User: The target is a KaiB domain-containing protein from bacteria, and the chosen site is chemically mixed: greasy strand residues lie beside a helix rich in arginine, with polar loops at the edges. How can one antibody Fv satisfy all of that? These are the two sequences.
Target: MFQLRLYVAGQTQRSRDAMRDLSALLEATMAGRYSLVIVDVLKEPEQAREYDVFATPTLVKSNPPPVRKVVGNFRDPERVLAGLGMRP
Starting Fv, the first template: VH: QVQLVQSGAEVKKPGSSVKVSCKASGGTFSNFAISWVRQAPGQGLEWMGGIIPIDGTTNYAQKFQGRVTITADESTSTAYMELSSLRSEDTAVYYCARDLMIPISGFPLLVDALDIWGQGTTVTVSS VL: QSALTQPASVSASPGQSITISCTGTSSNIEDYDSVSWYQQHPGKAPKLLIFDVSKRASGVSHRFSGSKSGNTASLTISGLQAEDEADYYCASLDDNREFVFGTGTKVTVL

Predicted starting complex, target first:
């Protein structure tokens, strides 16, 4: 139901922590209700243009509307969920 | 399960080089990295560097930059570590170890932890 | 690239719990969650116990647990057993993705 894209820059420590923190959050709060695609902008830079992604890590919720972005890190579940337009 | 099997012990003279091999058995070079770690007698563990075999990307500890060369041969599932200009302080057990990869939605993420270790190769540098 | 600081030795009786500290800096412990812990028996290769600060490696007893606070990571061994007598090393990556190992801790079971 939720369609999510995480934009990362290879194996940097920030990208590593973002993938791990986000994966844990999504499994804890919406297991079975999301799809997640990881976009490595070092390998696929064109994909960042679709949602105007200018920094990594960036999480994009492309569905359901409206499109929402969370930039930086995903250590704080409440901040991430609020940024996606979702309340605890 | 992947196992890492290393070449046998070496006795070397100062100023020479040593090349240690590390073969992945029970599988092939899948999506993981190989690190090299040494341990001098009675001392702790010291990371030397690593390689991601499928693309050849290397990273070397600053202490060993210029003396260590790490390579991989995918066709034989074997990594190599070569240390040049040997000194008596290079006497140690040399380990290869796998950096674990976990896929996150298809992305092969390095965990940055060494989950499988070779048996070690003793290199003795004697004058 | 200073080694992470660990106590040189820790000892306790069977059944007790011990905690081994591993102190680094913001750039290798505090800012990132890449701490791992290794057990090494004499003459053997190290064995991974804990990764990502607190996750147990496959097949590792639940008696081992990891945590961190600020610049200090900790390994706790509960229900100490004779087989736990070994050397223990922490490790983490710094901003340059270099592994930095701790100085090592010898655990003695009394």
């Amino acid at each position: 139901m939720f369609q999510l894209r995480l934009y990362v820059a290879g194996q940097t420590q920030r990208s590593r922590d973002a993938m791990r923190d986000l994966s844990a959050l999504l499994e804890a709060t919406m297991a079975g209700r999301y799809s997640l695609v990881i976009v490595d902008v070092l390998k696929e830079p064109e994909q960042a243009r679709e949602y105007d992604v200018f920094a990594t890590p960036t999480l994009v919720k492309s569905n359901p509307p409206p499109v929402r972005k969370v930039v930086g890190n995903f250590r704080d579940p409440e901040r991430v969920l609020a940024g996606l337009g979702m309340r605890p | 399960q992947v196992q890492l099997v290393q070449s046998g012990a070496e006795v070397k003279k100062p100023g020479s080089s040593v090349k240690v091999s590390c073969k992945a058995s029970g599988g092939t070079f899948s999506n993981f990295a190989i690190s090299w770690v040494r341990q001098a007698p009675g001392q702790g563990l010291e990371w030397m560097g690593g390689i991601i075999p499928i693309d050849g990307t290397t990273n070397y500890a600053q202490k060993f930059q210029g003396r260590v060369t790490i390579t991989a041969d995918e066709s034989t599932s074997t990594a190599y570590m070569e240390l040049s200009s040997l000194r008596s302080e290079d006497t140690a057990v040399y380990y290869c170890a796998r950096d674990l990869m976990i896929p996150i939605s298809g992305f092969p993420l390095l965990v940055d932890a060494l989950d499988i270790w070779g048996q070690g190769t003793t290199v003795t540098v004697s004058s | 690239q200073s080694a992470l600081t660990q106590p040189a030795s820790v000892s306790a009786s069977p059944g007790q719990s011990i905690t081994i500290s591993c102190t680094g800096t913001s750039s290798n412990i505090e800012d990132y969650d890449s701490v791992s812990w290794y057990q090494q028996h004499p003459g053997k290769a190290p064995k991974l116990l804990i990764f990502d600060v607190s996750k147990r490696a496959s097949g590792v007893s639940h008696r081992f647990s990891g945590s961190k606070s600020g610049n200090t990571a900790s390994l706790t061994i509960s229900g100490l057993q004779a087989e736990d007598e070994a050397d223990y090393y922490c490790a983490s990556l710094d901003d340059n993705r270099e592994f930095v190992f701790g100085t090592g801790t010898k655990v003695t079971v009394l």

Model: It has to bury oily side chains without leaving the charged and polar groups unpaired. On the target, L36 and I38 are the greasy strand positions, R16 and R20 the helix's positive charges, and Q11 a polar loop residue. The starting CDR-H3 covers much of this: H:F107 lies against G10, Q11, M19, I38 and D40, while H:D112 pairs with R16. Structures and binding outcomes alike are predictions computed from models of the complex; nothing here has been measured.

User: Step 1 joins CDR-H3 to CDR-L3: H:F107→L + L:L93→F. In terms of predicted binding, is it an improvement or a regression over the template?

Model: A large regression, by prediction, so the template stays. H:F107 fills the greasy patch around the target's M19 and I38, while L:L93 only grazes Q13. The double mutant yields no pose the model trusts, so there are no new contacts to read. Leucine is smaller than phenylalanine and not aromatic, which may leave that patch less well filled, but the two mutations can't be separated.

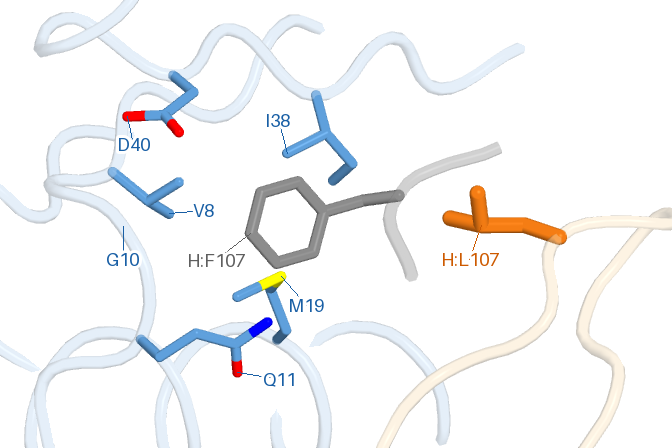
H:F107→L, with the old side chain in gray, the new one in orange and target residues including Q11, M19, I38 and D40 in blue. Here and below, any dashes link polar atoms that lie close in one sampled model; the description keeps to bonds found in a majority of the models.

User: Step 2 is in CDR-H1: H:N31→Y. Should it be considered a gain-of-binding variant?

Model: No, it is predicted to lose binding, and by a wide margin. The template is unchanged. H:N31 has no steady contact with the target, and the tyrosine variant gives no reliable pose. The contacts therefore don't explain the loss.

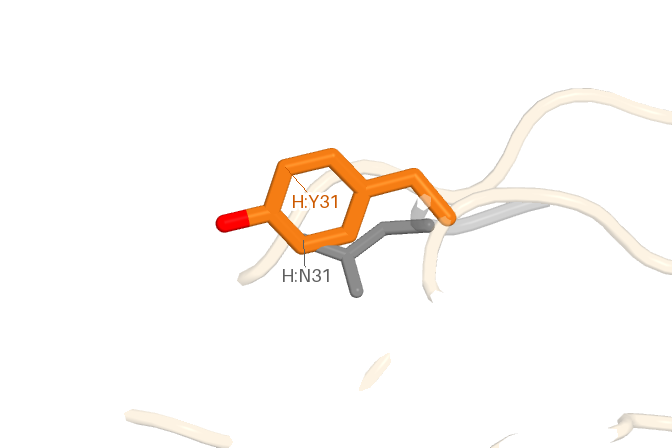
H:N31→Y in CDR-H1, with no target residue close enough to be drawn.

User: Step 3 keeps the charge but lengthens the side chain: H:D112→E, late in CDR-H3. Helps, hurts or neutral?

Model: Hurts, according to the prediction, and the template holds. H:D112 packs against the target's R16 and forms a salt bridge with it. With glutamate, the model can't place the complex with confidence. Both side chains are negative, so charge alone seems not to be enough here; the extra length may fit poorly.

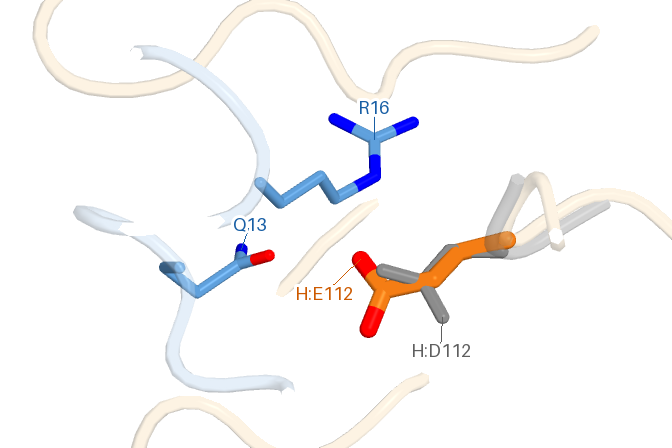
H:D112→E beside the target's Q13 and R16.

User: Step 4 changes two CDR-H3 positions: H:P108→L + H:D112→N. Improvement or regression over the template?

Model: A regression, and a large one in the predictions; neither mutation is kept. H:P108 gives a backbone hydrogen bond to the target's Q11, and H:D112 supplies the salt bridge to R16. The pair leaves no dependable pose. Asparagine has no negative charge to offer R16, a plausible part of the loss, though the effect can't be divided between the two.

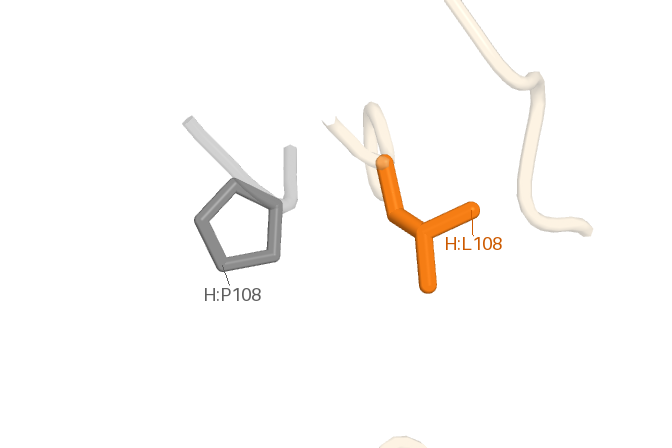
H:P108→L in CDR-H3, with no target residue close enough to be drawn.

User: Step 5 tests the proline by itself: H:P108→H. Is it a gain-of-binding variant?

Model: No, the prediction is a loss of binding, so proline stays in the template. Its contact with the target's Q11 comes from the backbone, which histidine also has. Yet the histidine variant doesn't settle into a credible pose. Proline is unusually rigid, so it may help hold the loop in shape.

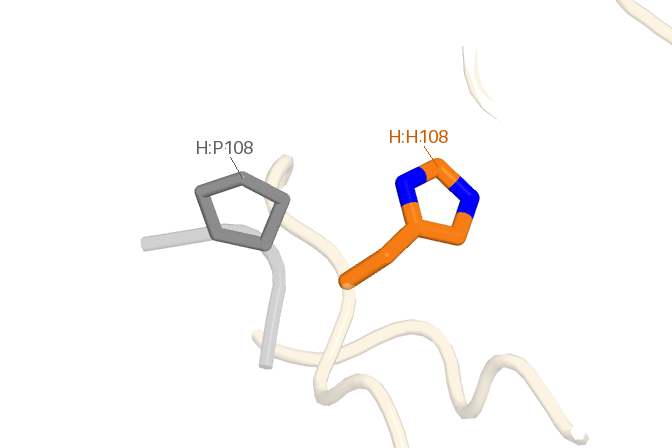
H:P108→H in CDR-H3, with no target residue close enough to be drawn.

User: Step 6 puts in two tryptophans, one per chain: H:I104→W in CDR-H3 + L:Y32→W in CDR-L1. How does the pair rate?

Model: It hurts, with a much weaker outcome predicted, and the template remains. H:I104 lightly touches the target's M19, S23 and I38, while L:Y32 packs against Q13 and R14. No trustworthy pose emerges for the double mutant. Tryptophan is far bulkier than isoleucine, so crowding at H:104 is possible, but the pair doesn't show which mutation matters.

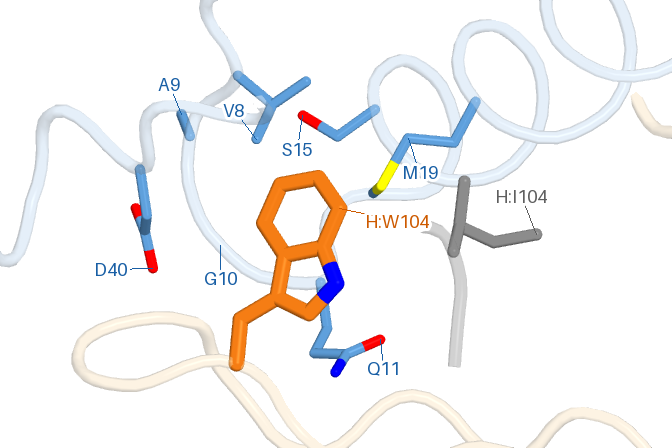
H:I104→W near target residues including Q11, M19 and D40.

User: Step 7 is L:S34→P in CDR-L1. Is it predicted to be an improvement or a regression?

Model: Neither; it is predicted to perform about on par, and the template is kept. L:S34 brushes the target's Q13 and R16, whereas L:P34 packs against R20. The whole pose shifts as well. H:D112 gains a salt bridge with R20, but H:F107 loses G10 and H:S105 loses L36. Gains and losses may roughly cancel.

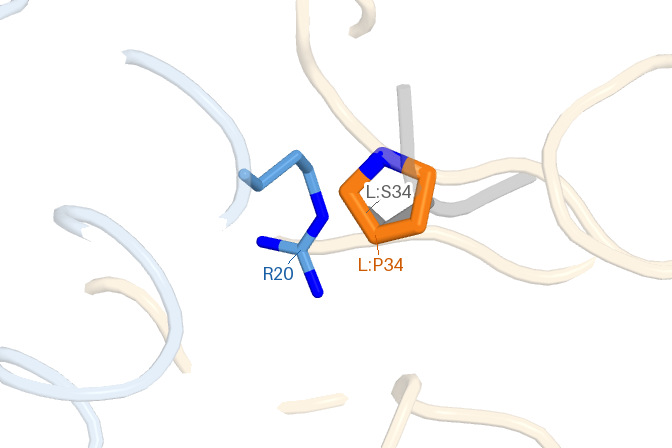
L:S34→P beside the target's R20, with the old binder laid onto the new pose.

User: Step 8 places two tyrosines in CDR-H3: H:S105→Y + H:F107→Y. Should this count as a gain of binding?

Model: Yes, it is predicted to gain binding, and both mutations enter the template. H:S105 packs only on the target's L36. H:Y105 covers S23, Y34, L36 and I38, and hydrogen-bonds to S23 and Y34. H:Y107 keeps most of phenylalanine's packing, though not G10, and adds a hydrogen bond to D40. Tyrosine offers both an aromatic ring and a polar hydroxyl, which probably suits this mixed surface. How much each contributes is unresolved.

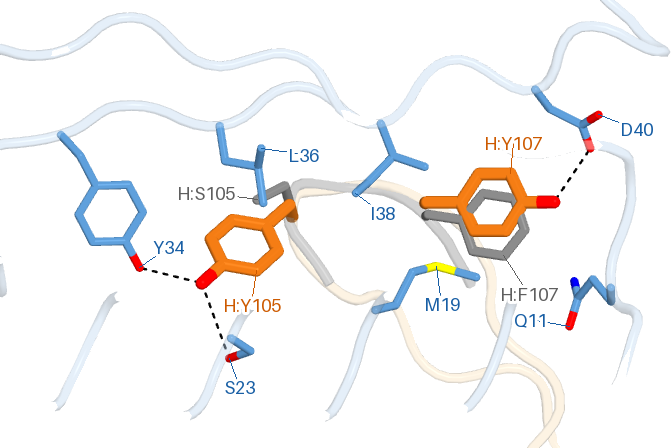
H:S105→Y and H:F107→Y among the target's S23, Y34, L36, I38 and D40.

User: Step 9 goes to the end of the same loop: H:L110→I + H:D112→T. Helps, hurts or neutral?

Model: Hurts, and severely, by prediction; the two-tyrosine template stands. H:L110 packs on the target's Q11 and hydrogen-bonds to it through its backbone, and H:D112 pairs with R16. The double mutant has no pose worth reading. Threonine is uncharged, so the salt bridge can't form, which may contribute, but the isoleucine could matter too.

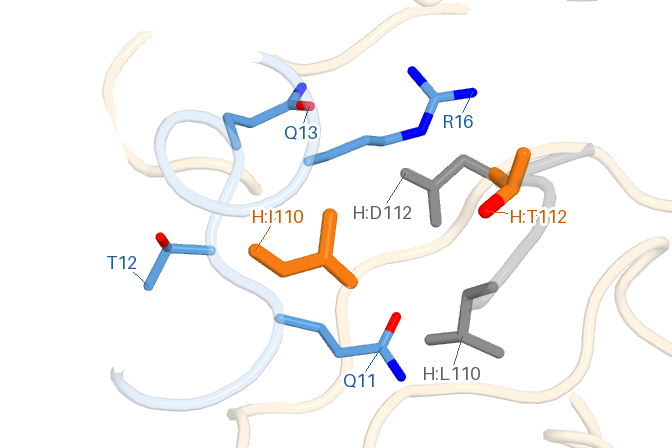
H:L110→I and H:D112→T near the target's Q11, Q13 and R16.

User: Step 10 revisits one of the new tyrosines: H:Y105→L. Improvement or regression over the template?

Model: A predicted regression, so H:Y105 stays. Leucine still packs on the target's S23, L36 and I38, and it adds M19 and L22. It loses both hydrogen bonds, to S23 and Y34, and H:Y107 no longer packs on Q11. Since leucine's side chain can't hydrogen-bond, grease alone appears insufficient here.

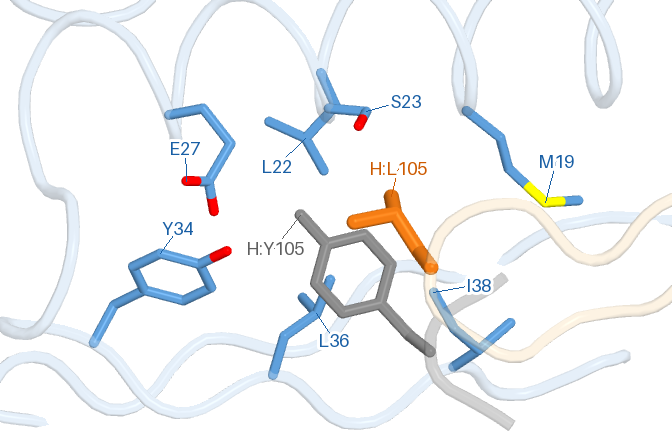
H:Y105→L among target residues including S23, Y34, L36 and I38.

User: Step 11 brings back tyrosine at H:31, now with a partner in CDR-H2: H:N31→Y + H:I52→Q. Is it a gain-of-binding variant?

Model: Yes, a large gain is predicted, and both mutations join the template. Neither original residue makes a steady contact. H:Y31 packs on the target's K43, and the side chain of H:Q52 hydrogen-bonds to the backbone of Q11. Nearby, H:S30 gains a hydrogen bond to K43, and H:I54 packs on L42 and K43. Some contacts with R16 and Q13 are lost. The polar glutamine probably suits Q11, but no variant isolates it. H:N31→Y fared badly alone in the earlier template, so its effect may depend on context.

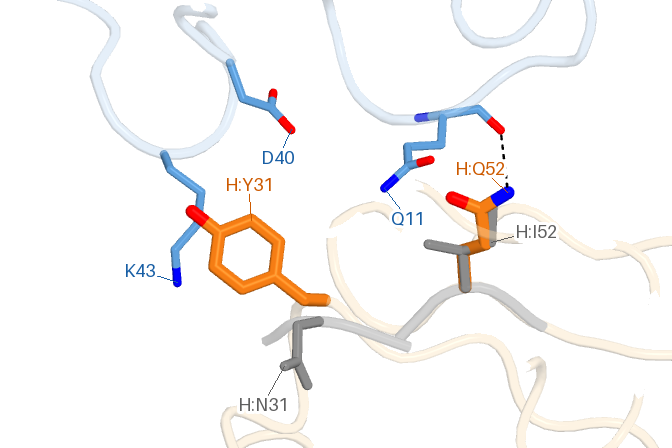
H:N31→Y and H:I52→Q near the target's Q11, D40 and K43, with the old binder laid onto the new pose.

User: Step 12 makes two conservative changes beside them: H:S30→T in CDR-H1 + H:I54→L in CDR-H2. How do they rate?

Model: They hurt, in the model's estimate, and the template is unchanged. H:S30 loses its hydrogen bond to the target's K43 on becoming threonine. H:L54 merely skims L42 and K43, where isoleucine packs, and H:L109 lets go of R20. Even small changes of shape may matter at this edge, though the blame can't be assigned.

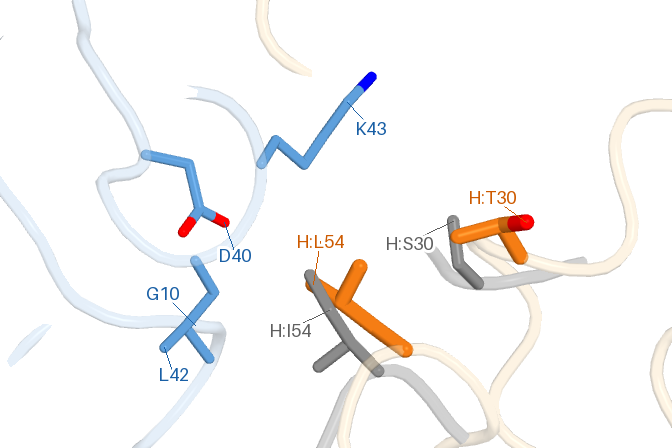
H:S30→T and H:I54→L near the target's G10, D40, L42 and K43.

User: Step 13 offers the lysine a negative charge: H:Y31→E + H:I54→M. Is the pair an improvement or a regression?

Model: A regression, as predicted, so H:Y31 and H:I54 remain. H:E31 does form a salt bridge with the target's K43, replacing tyrosine's packing. However, H:M54 keeps K43 but loses L42, H:S30 loses its hydrogen bond to K43, and H:L109 loses R20. One new charge pair seems not to repay those losses.

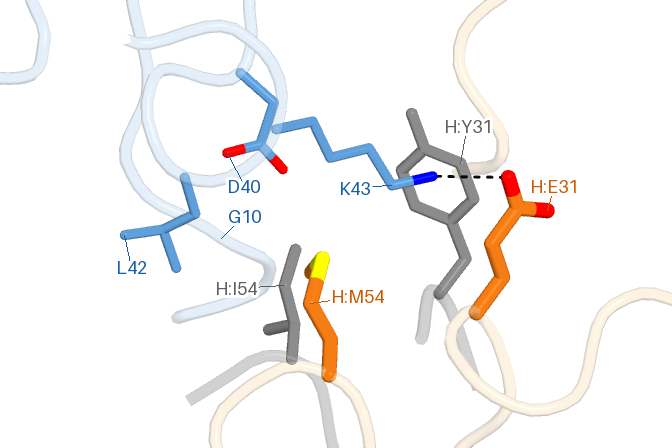
H:Y31→E and H:I54→M near the target's L42 and K43.

User: Step 14 returns to CDR-H3: H:Y105→P + H:L110→N. Does it gain binding?

Model: No, it is predicted to lose binding heavily, and neither mutation is kept. H:P105 retains only I38 of the target residues that tyrosine covers, and H:N110 barely meets Q11 and R16. The complex also takes up a different pose. Proline lacks tyrosine's ring and hydroxyl, which likely costs contacts, but the shares of the two mutations are unknown.

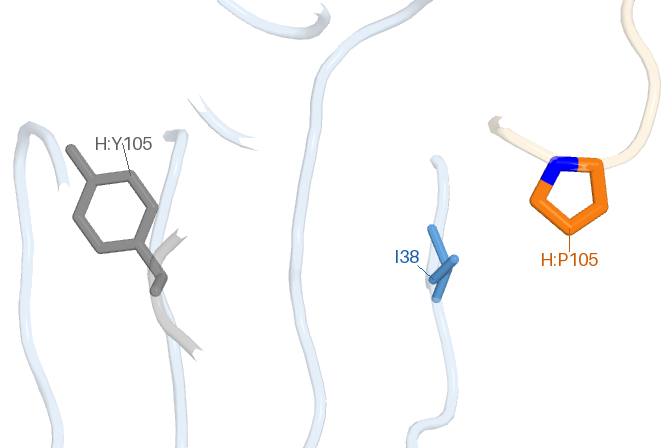
H:Y105→P beside the target's I38, with the old binder laid onto the new pose.

User: Step 15 makes CDR-H2 greasier: H:I54→W + H:D55→I. Helps, hurts or neutral?

Model: Hurts, on the computed ranking, and the template stays. H:W54 still packs on the target's L42 and K43, as isoleucine does. H:D55 packs on L42, but H:I55 scarcely reaches it, and H:L109 loses R20. Extra bulk and grease bring no visible gain in contacts.

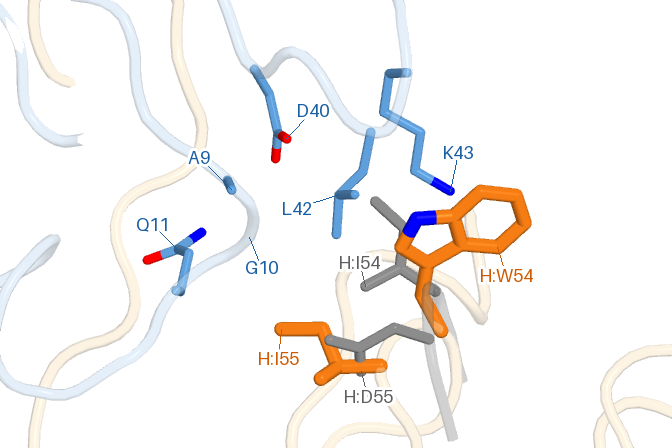
H:I54→W and H:D55→I near target residues including Q11, L42 and K43.

User: Step 16 moves to CDR-L1 with a single mutation, L:Y32→K. In predicted binding, improvement or regression?

Model: An improvement, by prediction, so L:K32 enters the template. The contacts don't say why: in the current pose, neither tyrosine nor lysine touches the target steadily. The result stands as a computed preference without a structural explanation.

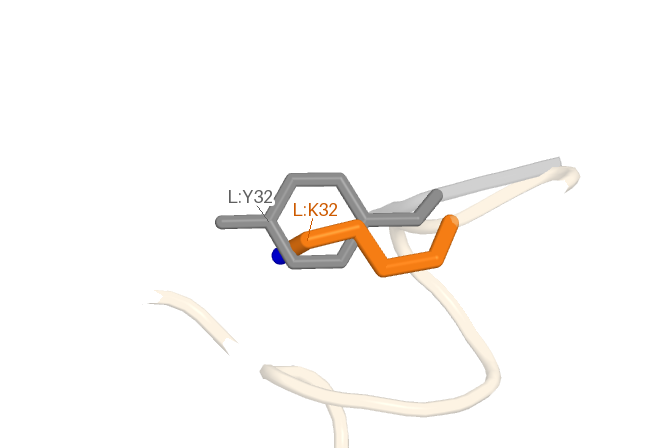
L:Y32→K in CDR-L1, with no target residue close enough to be drawn.

User: Step 17 puts asparagine at two positions: H:I54→N in CDR-H2 + H:L110→N in CDR-H3. Should it be considered a gain-of-binding variant?

Model: No, a large loss of binding is predicted, and the template is kept. H:N54 has no steady contact, where isoleucine packs on the target's L42 and K43. H:N110 only skims Q11, and the pose changes. Replacing two greasy side chains with polar ones probably weakens the packing, though which swap does more is unclear.

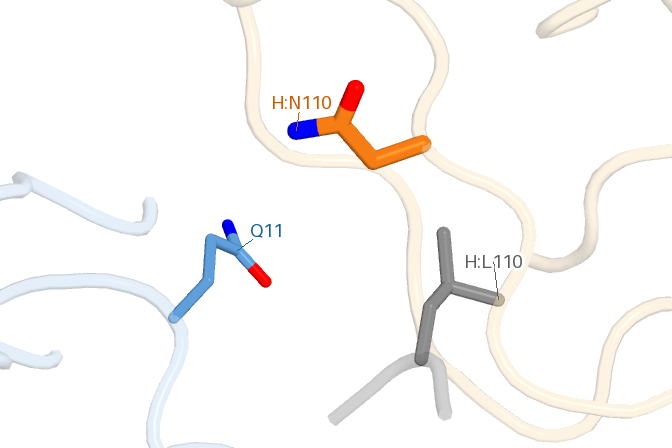
H:L110→N beside the target's Q11, with the old binder laid onto the new pose.

User: Which design stands as the overall best, then?

Model: The template from step 16, which carries H:N31→Y, H:I52→Q, H:S105→Y, H:F107→Y and L:Y32→K. It is predicted to bind far better than the start, with a confidently modelled interface, but whether it really binds is unknown.
Best design: VH: QVQLVQSGAEVKKPGSSVKVSCKASGGTFSYFAISWVRQAPGQGLEWMGGIQPIDGTTNYAQKFQGRVTITADESTSTAYMELSSLRSEDTAVYYCARDLMIPIYGYPLLVDALDIWGQGTTVTVSS VL: QSALTQPASVSASPGQSITISCTGTSSNIEDKDSVSWYQQHPGKAPKLLIFDVSKRASGVSHRFSGSKSGNTASLTISGLQAEDEADYYCASLDDNREFVFGTGTKVTVL

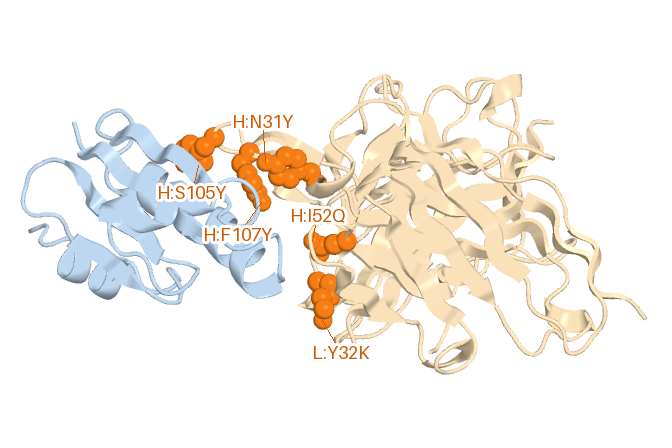
The whole complex, with the target in pale blue, the binder in pale orange and the side chains that differ from the start as orange spheres.

User: So what does this target want from a binder?

Model: The predictions favor a CDR-H3 that does most of the work. At H:105 and H:107 they favor tyrosine, whose ring packs on the greasy strands while its hydroxyl serves polar neighbors: the target's S23 and Y34 for H:Y105, and D40 for H:Y107. Leucine at H:105 is the clearest warning, because it was tested alone.

H:P108 is best left as proline, since histidine alone is predicted to hurt. H:L110 is best kept too, although its replacements always came with a second mutation. Both residues hydrogen-bond to the target's Q11 through their backbones. At H:112, aspartate suits R16; even glutamate is predicted to be worse, and the uncharged swaps fared badly in pairs.

At the edge, the favored set is H:S30 and H:Y31 at the target's K43, H:Q52 at the backbone of Q11, and H:I54 over L42 and K43. Tyrosine at H:31 is favored only alongside glutamine at H:52 in the later template, not by itself in the first. Every replacement tried at H:54 was in a losing pair, so isoleucine is the safer choice, not a proven need. Lysine at L:32 is favored for reasons the contacts don't reveal.

What to avoid, then, is trading mixed-character side chains for purely greasy ones, removing the acid that faces R16, or disturbing the CDR-H3 backbone that meets Q11.